Interviewer: The target is an RES domain-containing protein from Chloroflexota, possibly a single domain of it: MPRQAFFGKPTDGLTPGGAHISVYLVPVFQRRLVVFDVAARQARGRWLPWDVMDFRGNPYETAAALADDWCGGAISSLTIADVMSFPFEGGGWELAIVFRAELTALPPGDDARSPFVFSEGEYDAIGRFDPVDIERWVLGSAAVPAPAETPPPEGPRLVF

The starting minibinder has 63 residues: RRELAPSDDDLRFMVEQAARHAPPELREQGYDTPAERAAAIARLFGEAGIMTPEQVDRYLASR

Co-folded model of the target and the binder:
């Protein structure tokens, strides 16, 4: 599948550009996580708002555009919550810049994207993101994540 | 401020979070240590325009 935007690669032999930068939005309304049930067949499922960042794009502008498109533009703050790294299908890798968005109103939704609002303190995995990461991001404006004082364990999964 | 661009502290946080949370698949692409992954990510941000060349150089020199 063709990529819409990418930039130089960290390694040869992978897909052109080597990596995509994507932006994800973690919408939070009154301490409740808001996600979207997407109906489109090839993308059906429960998602955070996201898009691939354009080459030489601005991640803050990308996040704001996601808030406009998915959440009706009703935000009071955008903050960088995390950056995750994943293998990209077909080779290469993805850098996902995660923004926490404080919403001032629930998103309106439509037939293609239906908002789903979790109860406070209740979270599931959303796409490739684990519930532990989701919870940390929903709560993240209250405290800076403190990576372990010890070196992270070498290992298969990122854990805290 | 944040509406315009990430600060230097934001950029360091972003690079280091990506390196820390990187899946093992990045090792298969030649990024065997967290430091190598951070350097690759900083250069990637430079190519993407998230970091200026001076910011990339400054980050790489400081590690």
């Amino acid at each position: 599948m063709p990529r819409q935007a990418f930039f130089g690669k960290p390694t040869d032999g992978l897909t052109p550009g080597g990596a995509h930068i994507s932006v994800y939005l973690v919408p939070v309304f009154q301490r409740r996580l808001v996600v979207f049930d997407v109906a489109a067949r090839q993308a059906r499922g429960r998602w955070l708002p996201w898009d691939v960042m354009d080459f030489r794009g601005n991640p803050y502008e990308t996040a704001a555009a996601l808030a406009d498109d998915w959440c009706g533009g009703a935000i009071s703050s955008l903050t960088i919550a995390d950056v995750m790294s994943f293998p990209f299908e077909g080779g290469g890798w993805e850098l996902a810049i995660v923004f926490r968005a404080e919403l001032t109103a629930l998103p309106p939704g439509d037939d293609a994207r239906s908002p789903f609002v979790f109860s406070e303190g209740e979270y599931d995995a959303i796409g490739r993101f684990d519930p532990v990461d989701i919870e940390r991001w929903v709560l993240g404006s209250a405290a800076v994540p403190a990576p372990a004082e010890t070196p992270p364990p070498e290992g298969p999964r990122l854990v805290f | 401020r944040r509406e315009l661009a990430p600060s230097d502290d934001d950029l360091r946080f972003m690079v280091e979070q990506a390196a820390r949370h990187a899946p093992p698949e990045l090792r298969e692409q030649g990024y065997d240590t967290p430091a190598e992954r951070a350097a690759a990510i900083a250069r990637l941000f430079g190519e993407a325009g998230i970091m200026t060349p001076e910011q990339v150089d400054r980050y790489l020199a400081s590690r």

Where do they meet?

Designer: The binder's first helix lies along target strand residues I80 to S85. Its opening loop meets target N58 to Y60, while its second helix and following loop cover target F7, I21, M53, W93 and L95. All structures and outcomes here are model predictions, not experimental results.

Interviewer: Each variant edits the parent sequence, the best binder so far. Is binding increased, decreased or unchanged by P6V/A22I?

Designer: About unchanged, as predicted. Valine keeps the loop proline's packing on target P59 and Y60, and I22 in the first helix finds no lasting partner. The pose shifts and binder F45 leaves target L95. The parent sequence stays.

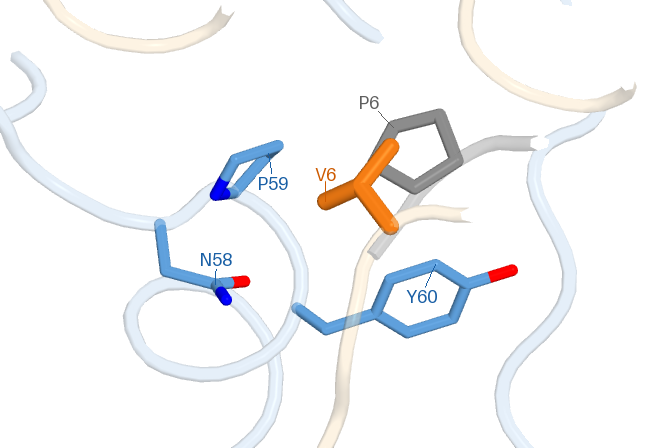
P6V near target N58, P59 and Y60, with the old side chain gray, the new one orange and target residues blue. These views use one predicted model apiece and draw its polar contacts as dashes; the text follows the consensus of the predictions, so the two can differ.

Interviewer: Does H21F/E25R weaken binding?

Designer: Yes, greatly, in the prediction. These first-helix positions rested against target M84 and P87, and the variant has no reliable placement. Losing histidine's polar ring or reversing the glutamate's charge could be responsible.

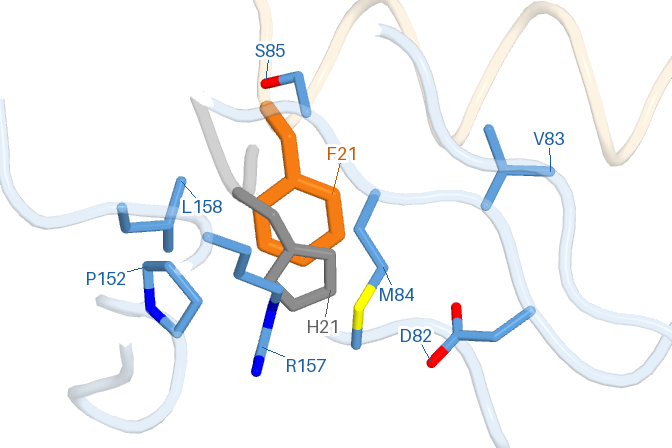
H21F near target D82, V83, M84 and S85.

Interviewer: Is R2I/Q17A a gain or a loss?

Designer: A predicted loss, with no dependable pose. Binder R2 had no stable contact, but Q17 hydrogen-bonded to target D82 and lay against V83. Alanine cannot make that bond, which makes it the likelier cause.

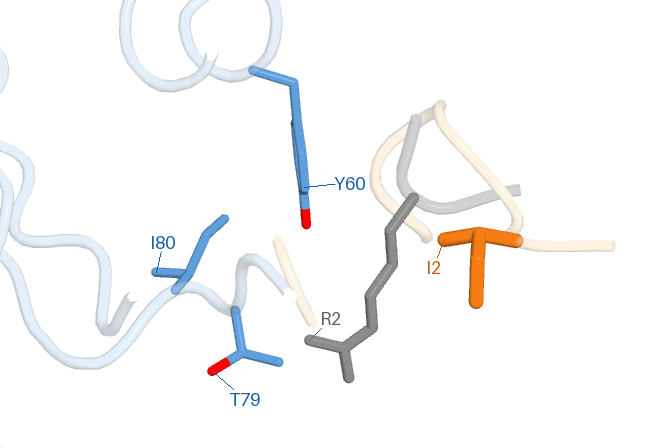
R2I overlaid on the parent's pose, near target Y60, T79 and I80.

Interviewer: How would you classify the effect of Q29L/L44I?

Designer: Predicted binding increases, so this becomes the parent sequence. The pose shifts, and position 44 in the second helix trades target F7 for A19 while keeping W93. Isoleucine branches closer to the backbone and may fit that hydrophobic patch better. Binder Q29 only grazed target T11 and L29 has no regular partner, but either edit could contribute.

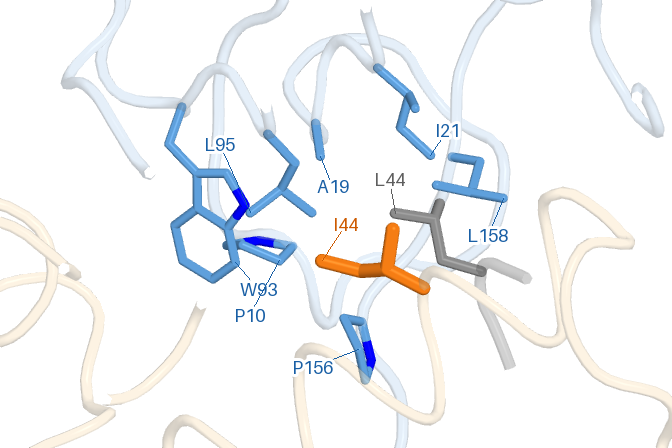
L44I near target A19, I21, W93 and L95.

Interviewer: Does L4F/E25H weaken binding?

Designer: Yes, in the model. Binder L4 made a backbone hydrogen bond to target N58 and packed against Y60, whereas F4 only brushes them. H25 gains packing and a hydrogen bond with target W93, but the pose moves, separating binder P6 from target P59 and binder F45 from target I21. Those losses may outweigh the new bond.

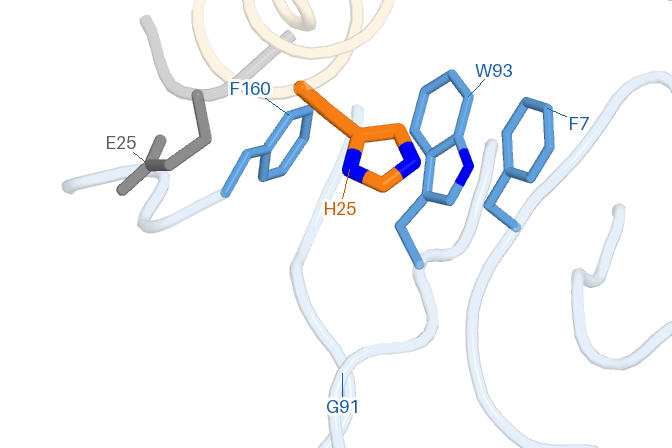
E25H near target F7, G91 and W93, with the old binder overlaid on the new pose.

Interviewer: Gain or loss for L4N/L29A/I44L?

Designer: A computed loss. In a shifted pose, N4 scarcely reaches target N58 and Y60, and L44 keeps target A19 but loses W93. Position 29 has no firm contact either way. Loosening at both the loop and the second helix may explain it.

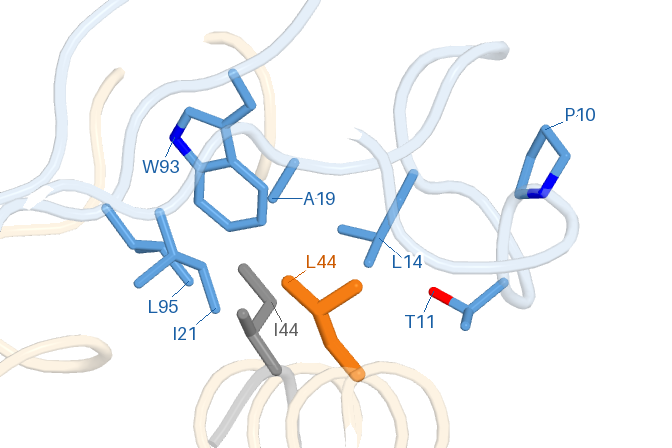
I44L near target A19, I21, W93 and L95.

Interviewer: Classify F13L/A48N for me.

Designer: Predicted binding is sharply decreased, and the placement is uncertain. Binder F13 covered target I80 and A81, and A48 made a backbone-to-backbone hydrogen bond with target R56. Leucine offers less surface, while asparagine may crowd that close approach.

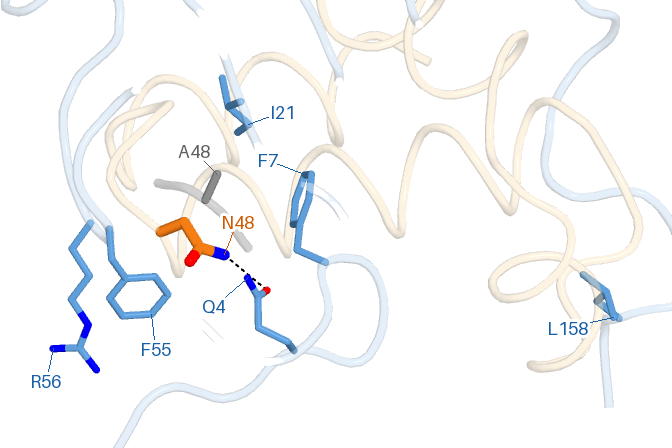
A48N near target F7, F55 and R56.

Interviewer: Does L4F/F13Y weaken binding?

Designer: Yes, severely, by prediction, with no trustworthy pose. Both positions held contacts, L4 at target N58 and Y60, and F13 at target I80 and A81. Tyrosine's hydroxyl may suit the latter patch poorly, though it isn't tested alone.

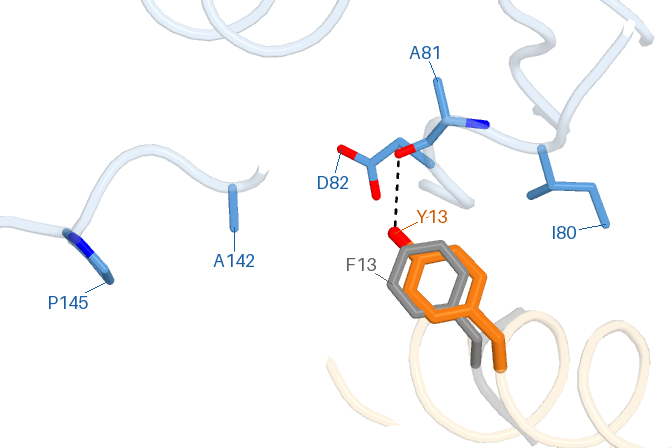
F13Y near target I80, A81 and D82.

Interviewer: Would P6Y/R37N be a gain or a loss?

Designer: A large predicted loss, without a settled pose. Binder P6 nestled against target P59 and Y60, while R37 in the second helix only skimmed target P152. Swapping a compact, rigid residue for a bulky aromatic may disrupt the loop.

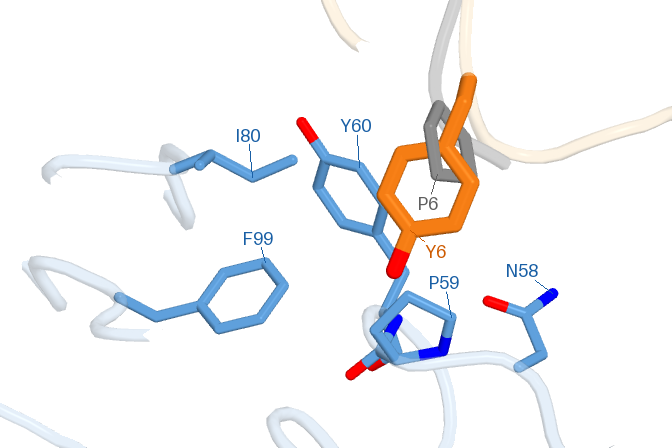
P6Y overlaid on the parent's pose, near target P59, Y60 and I80.

Interviewer: Increased, decreased or unchanged for E16R/L26W/A39E?

Designer: Essentially unchanged in the model, so the parent sequence stays. The pose shifts, but W26 in the first helix leans on target W93 as leucine did. Positions 16 and 39 have no lasting contacts, which may be why their charge changes are tolerated.

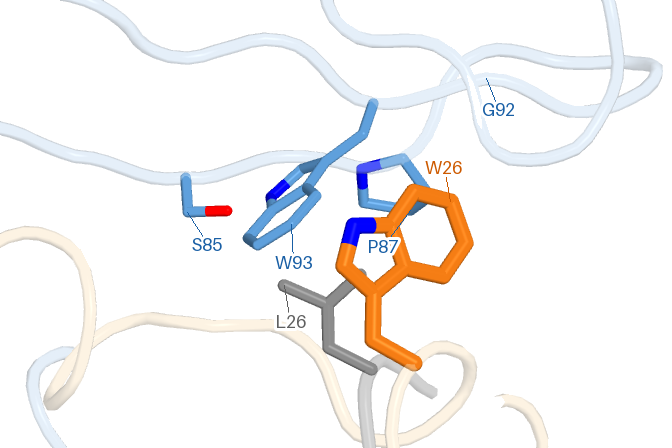
L26W near target S85, P87 and W93.

Interviewer: Does L26V/A38M/I44Y weaken binding?

Designer: Yes, heavily, in the prediction, and no clear pose emerges. Binder L26 and I44 both touched target W93, with I44 also on A19, while A38 had no partner. Valine may fall short, or tyrosine may be too large.

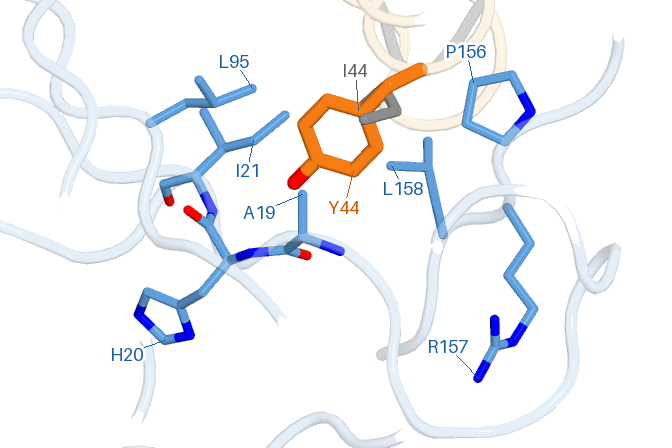
I44Y overlaid on the parent's pose, near target A19, I21 and L95.

Interviewer: Is G49Y/I50W a gain or a loss?

Designer: A large computed loss, with the docking unresolved. In the loop after the second helix, G49 grazed target R56 and G57, and I50 sat against target I21, M53 and P59. Two large rings may not fit, and the turn may need glycine's flexibility.

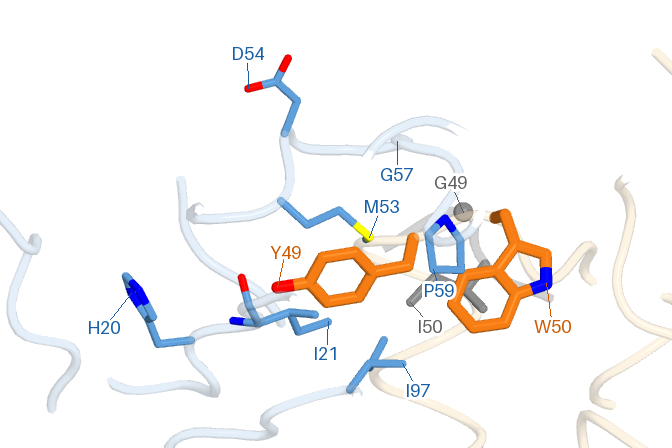
G49Y/I50W overlaid on the parent's pose, near target I21, M53, G57 and P59.

Interviewer: What is the effect of R2P/F45E/E47D?

Designer: Predicted binding is greatly decreased, with no credible pose. In this parent, R2 forms a salt bridge with target E61, F45 packs against target I21 and L95, and E47 hardly meets target F55. Proline removes the bridge, and E45 puts charge on a hydrophobic patch, so either could be costly.

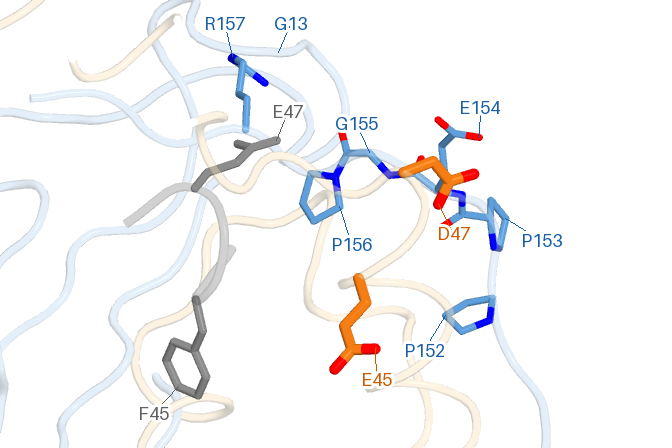
F45E/E47D overlaid on the parent's pose, near target P152, P156 and R157.

Interviewer: Does E47I/A48V weaken binding?

Designer: Yes, it is expected to. I47 picks up target F6, and V48 keeps the backbone bond to target R56. But the pose shifts and binder F45 loses target I21, perhaps because the added bulk displaces the second helix.

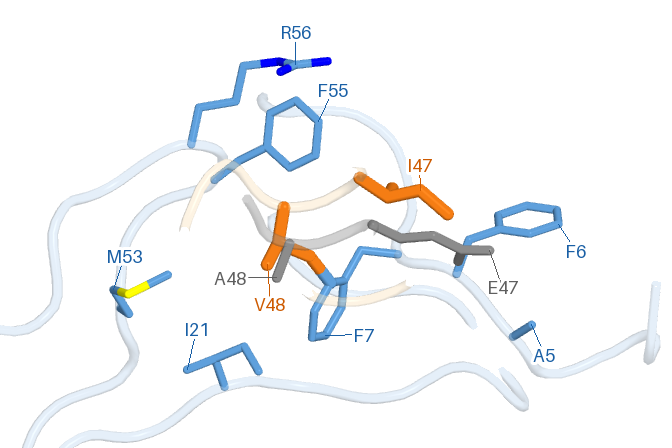
E47I/A48V near target F6, F7, F55 and R56.

Interviewer: Gain or loss for D9A/D10E?

Designer: A predicted gain, and the new parent sequence. Position 9 has no stable contact before or after. Next to it in the first helix, E10 keeps aspartate's hydrogen bond to target Y60 and packing on I80, and now also packs against Y60. As the pose adjusts, binder P6 reaches target I80 and binder F13 reaches target A143. Glutamate's extra length may help, as may alanine's preference for helices.

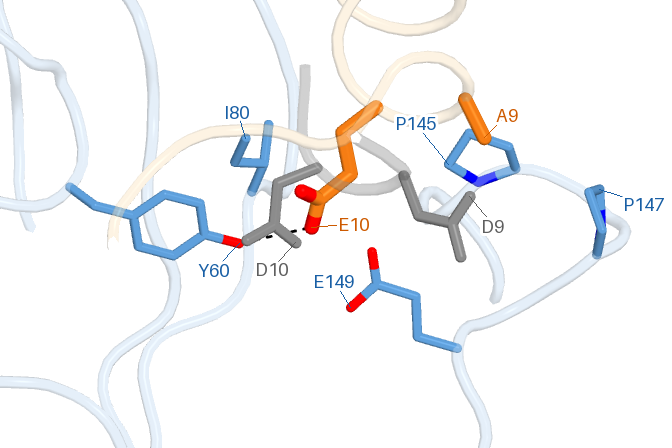
D9A/D10E near target Y60, I80 and P145.

Interviewer: How do you classify L4F/P23E/R63L?

Designer: Increased, by prediction, and all three edits carry forward. F4 keeps leucine's backbone bond to target N58 and packing on Y60. E23 gives up proline's contacts with target S85 and W93, and the terminal position 63 has no steady partner either way. The contacts don't explain the gain. Since L4F also appeared in losing variants, its value may depend on context.

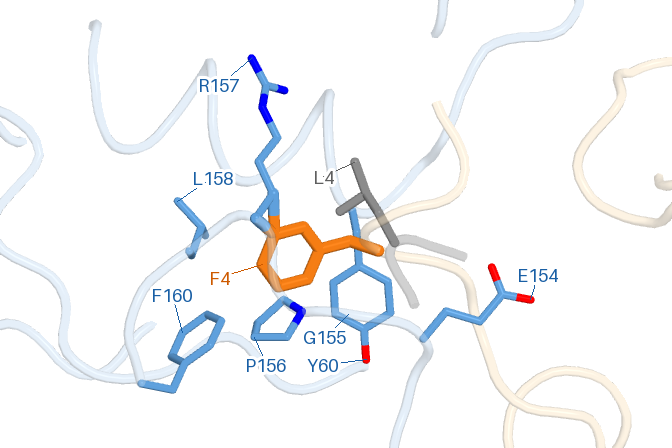
L4F near target Y60, P156 and L158.

Interviewer: Does F4Y/P6F weaken binding?

Designer: Yes, in the model. Y4 adds contacts with target P156 and L158, and binder E47 gains a backbone bond to target R56. However, F6 lacks proline's contact with target I80, binder E10 stops packing against target Y60, and binder I50 leaves target I21. The added contacts apparently don't compensate.

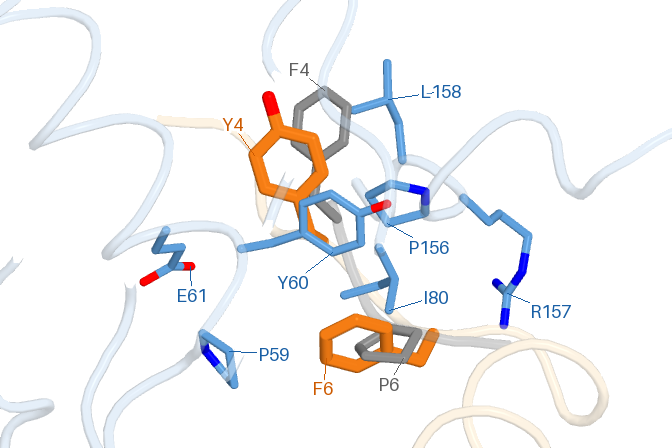
F4Y/P6F near target P59, Y60, P156 and L158.

Interviewer: Is P6F/F13M a gain or a loss?

Designer: A large predicted loss. F6 keeps proline's partners and adds target F99, while M13 keeps target I80 but trades A81 and A143 for V144. The pose moves, and binder H21 gains target S85 but loses its hydrogen bond to D82. Binder E10 and Q17 lose their packing on target Y60 and V83, respectively. The first helix seems less well seated.

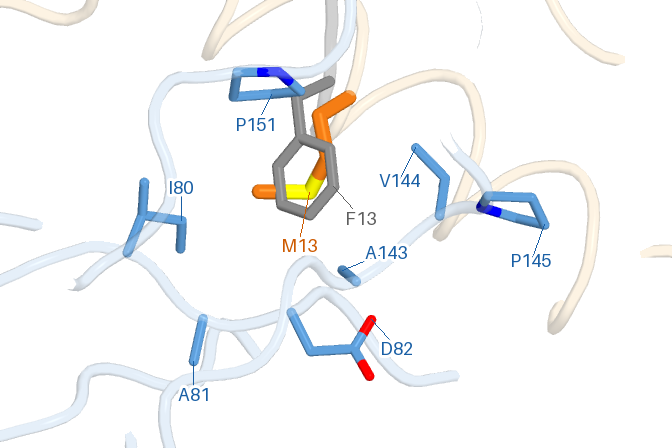
F13M near target I80, A81, A143 and V144.

Interviewer: Increased, decreased or unchanged for E10L/F13Y?

Designer: Decreased, as computed. Leucine cannot make glutamate's hydrogen bond to target Y60 and contacts target P145 instead. Y13 hydrogen-bonds to the backbone of target A81, but its packing moves to V144 and P145. Binder F4 and S7 gain contacts, yet binder P6 loses target P59, Y60 and I80, suggesting that the loop slips from its seat.

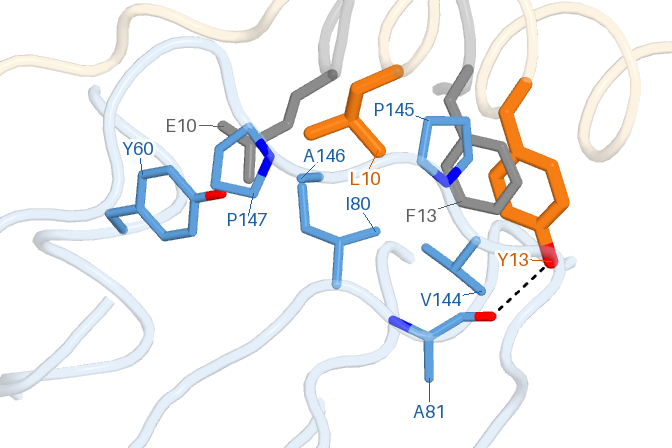
E10L/F13Y near target Y60, I80, A81 and P145.

Interviewer: Which design is best overall?

Designer: The one carrying L4F/D9A/D10E/P23E/Q29L/L44I/R63L. It is predicted to bind far better than the start, with a confidently modelled interface. Its sequence is: RREFAPSDAELRFMVEQAARHAEPELRELGYDTPAERAAAIARIFGEAGIMTPEQVDRYLASL

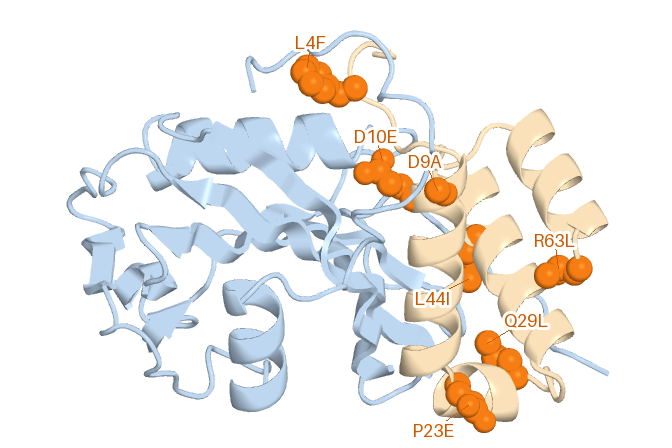
The final complex, with the target pale blue, the binder pale orange and side chains that differ from the start as orange spheres.

Interviewer: What does this target want from a binder?

Designer: The predictions favor hydrophobic packing secured by well-placed hydrogen bonds. Around target N58 to Y60 and I80, they favor leucine or phenylalanine at binder position 4, a compact residue at 6, and glutamate at 10. Along the target's I80 to M84 strand, they favor binder F13, M14 and A18 for packing, with polar Q17 and H21 bonding to target D82.

Target W93 is covered by binder E25 and hydrophobic L26, L29 and I44. Nonpolar binder F45 and I50 cover target I21, and small A48 lets the backbone pair with target R56.

The predictions disfavor aromatics at binder position 6, replacing F13, charge at 45, and extra bulk at 44 or 48 to 50. Edits always came in groups, so these preferences are inferences. Above all, avoid adding contacts at the expense of the existing ones around target Y60, I80 and I21.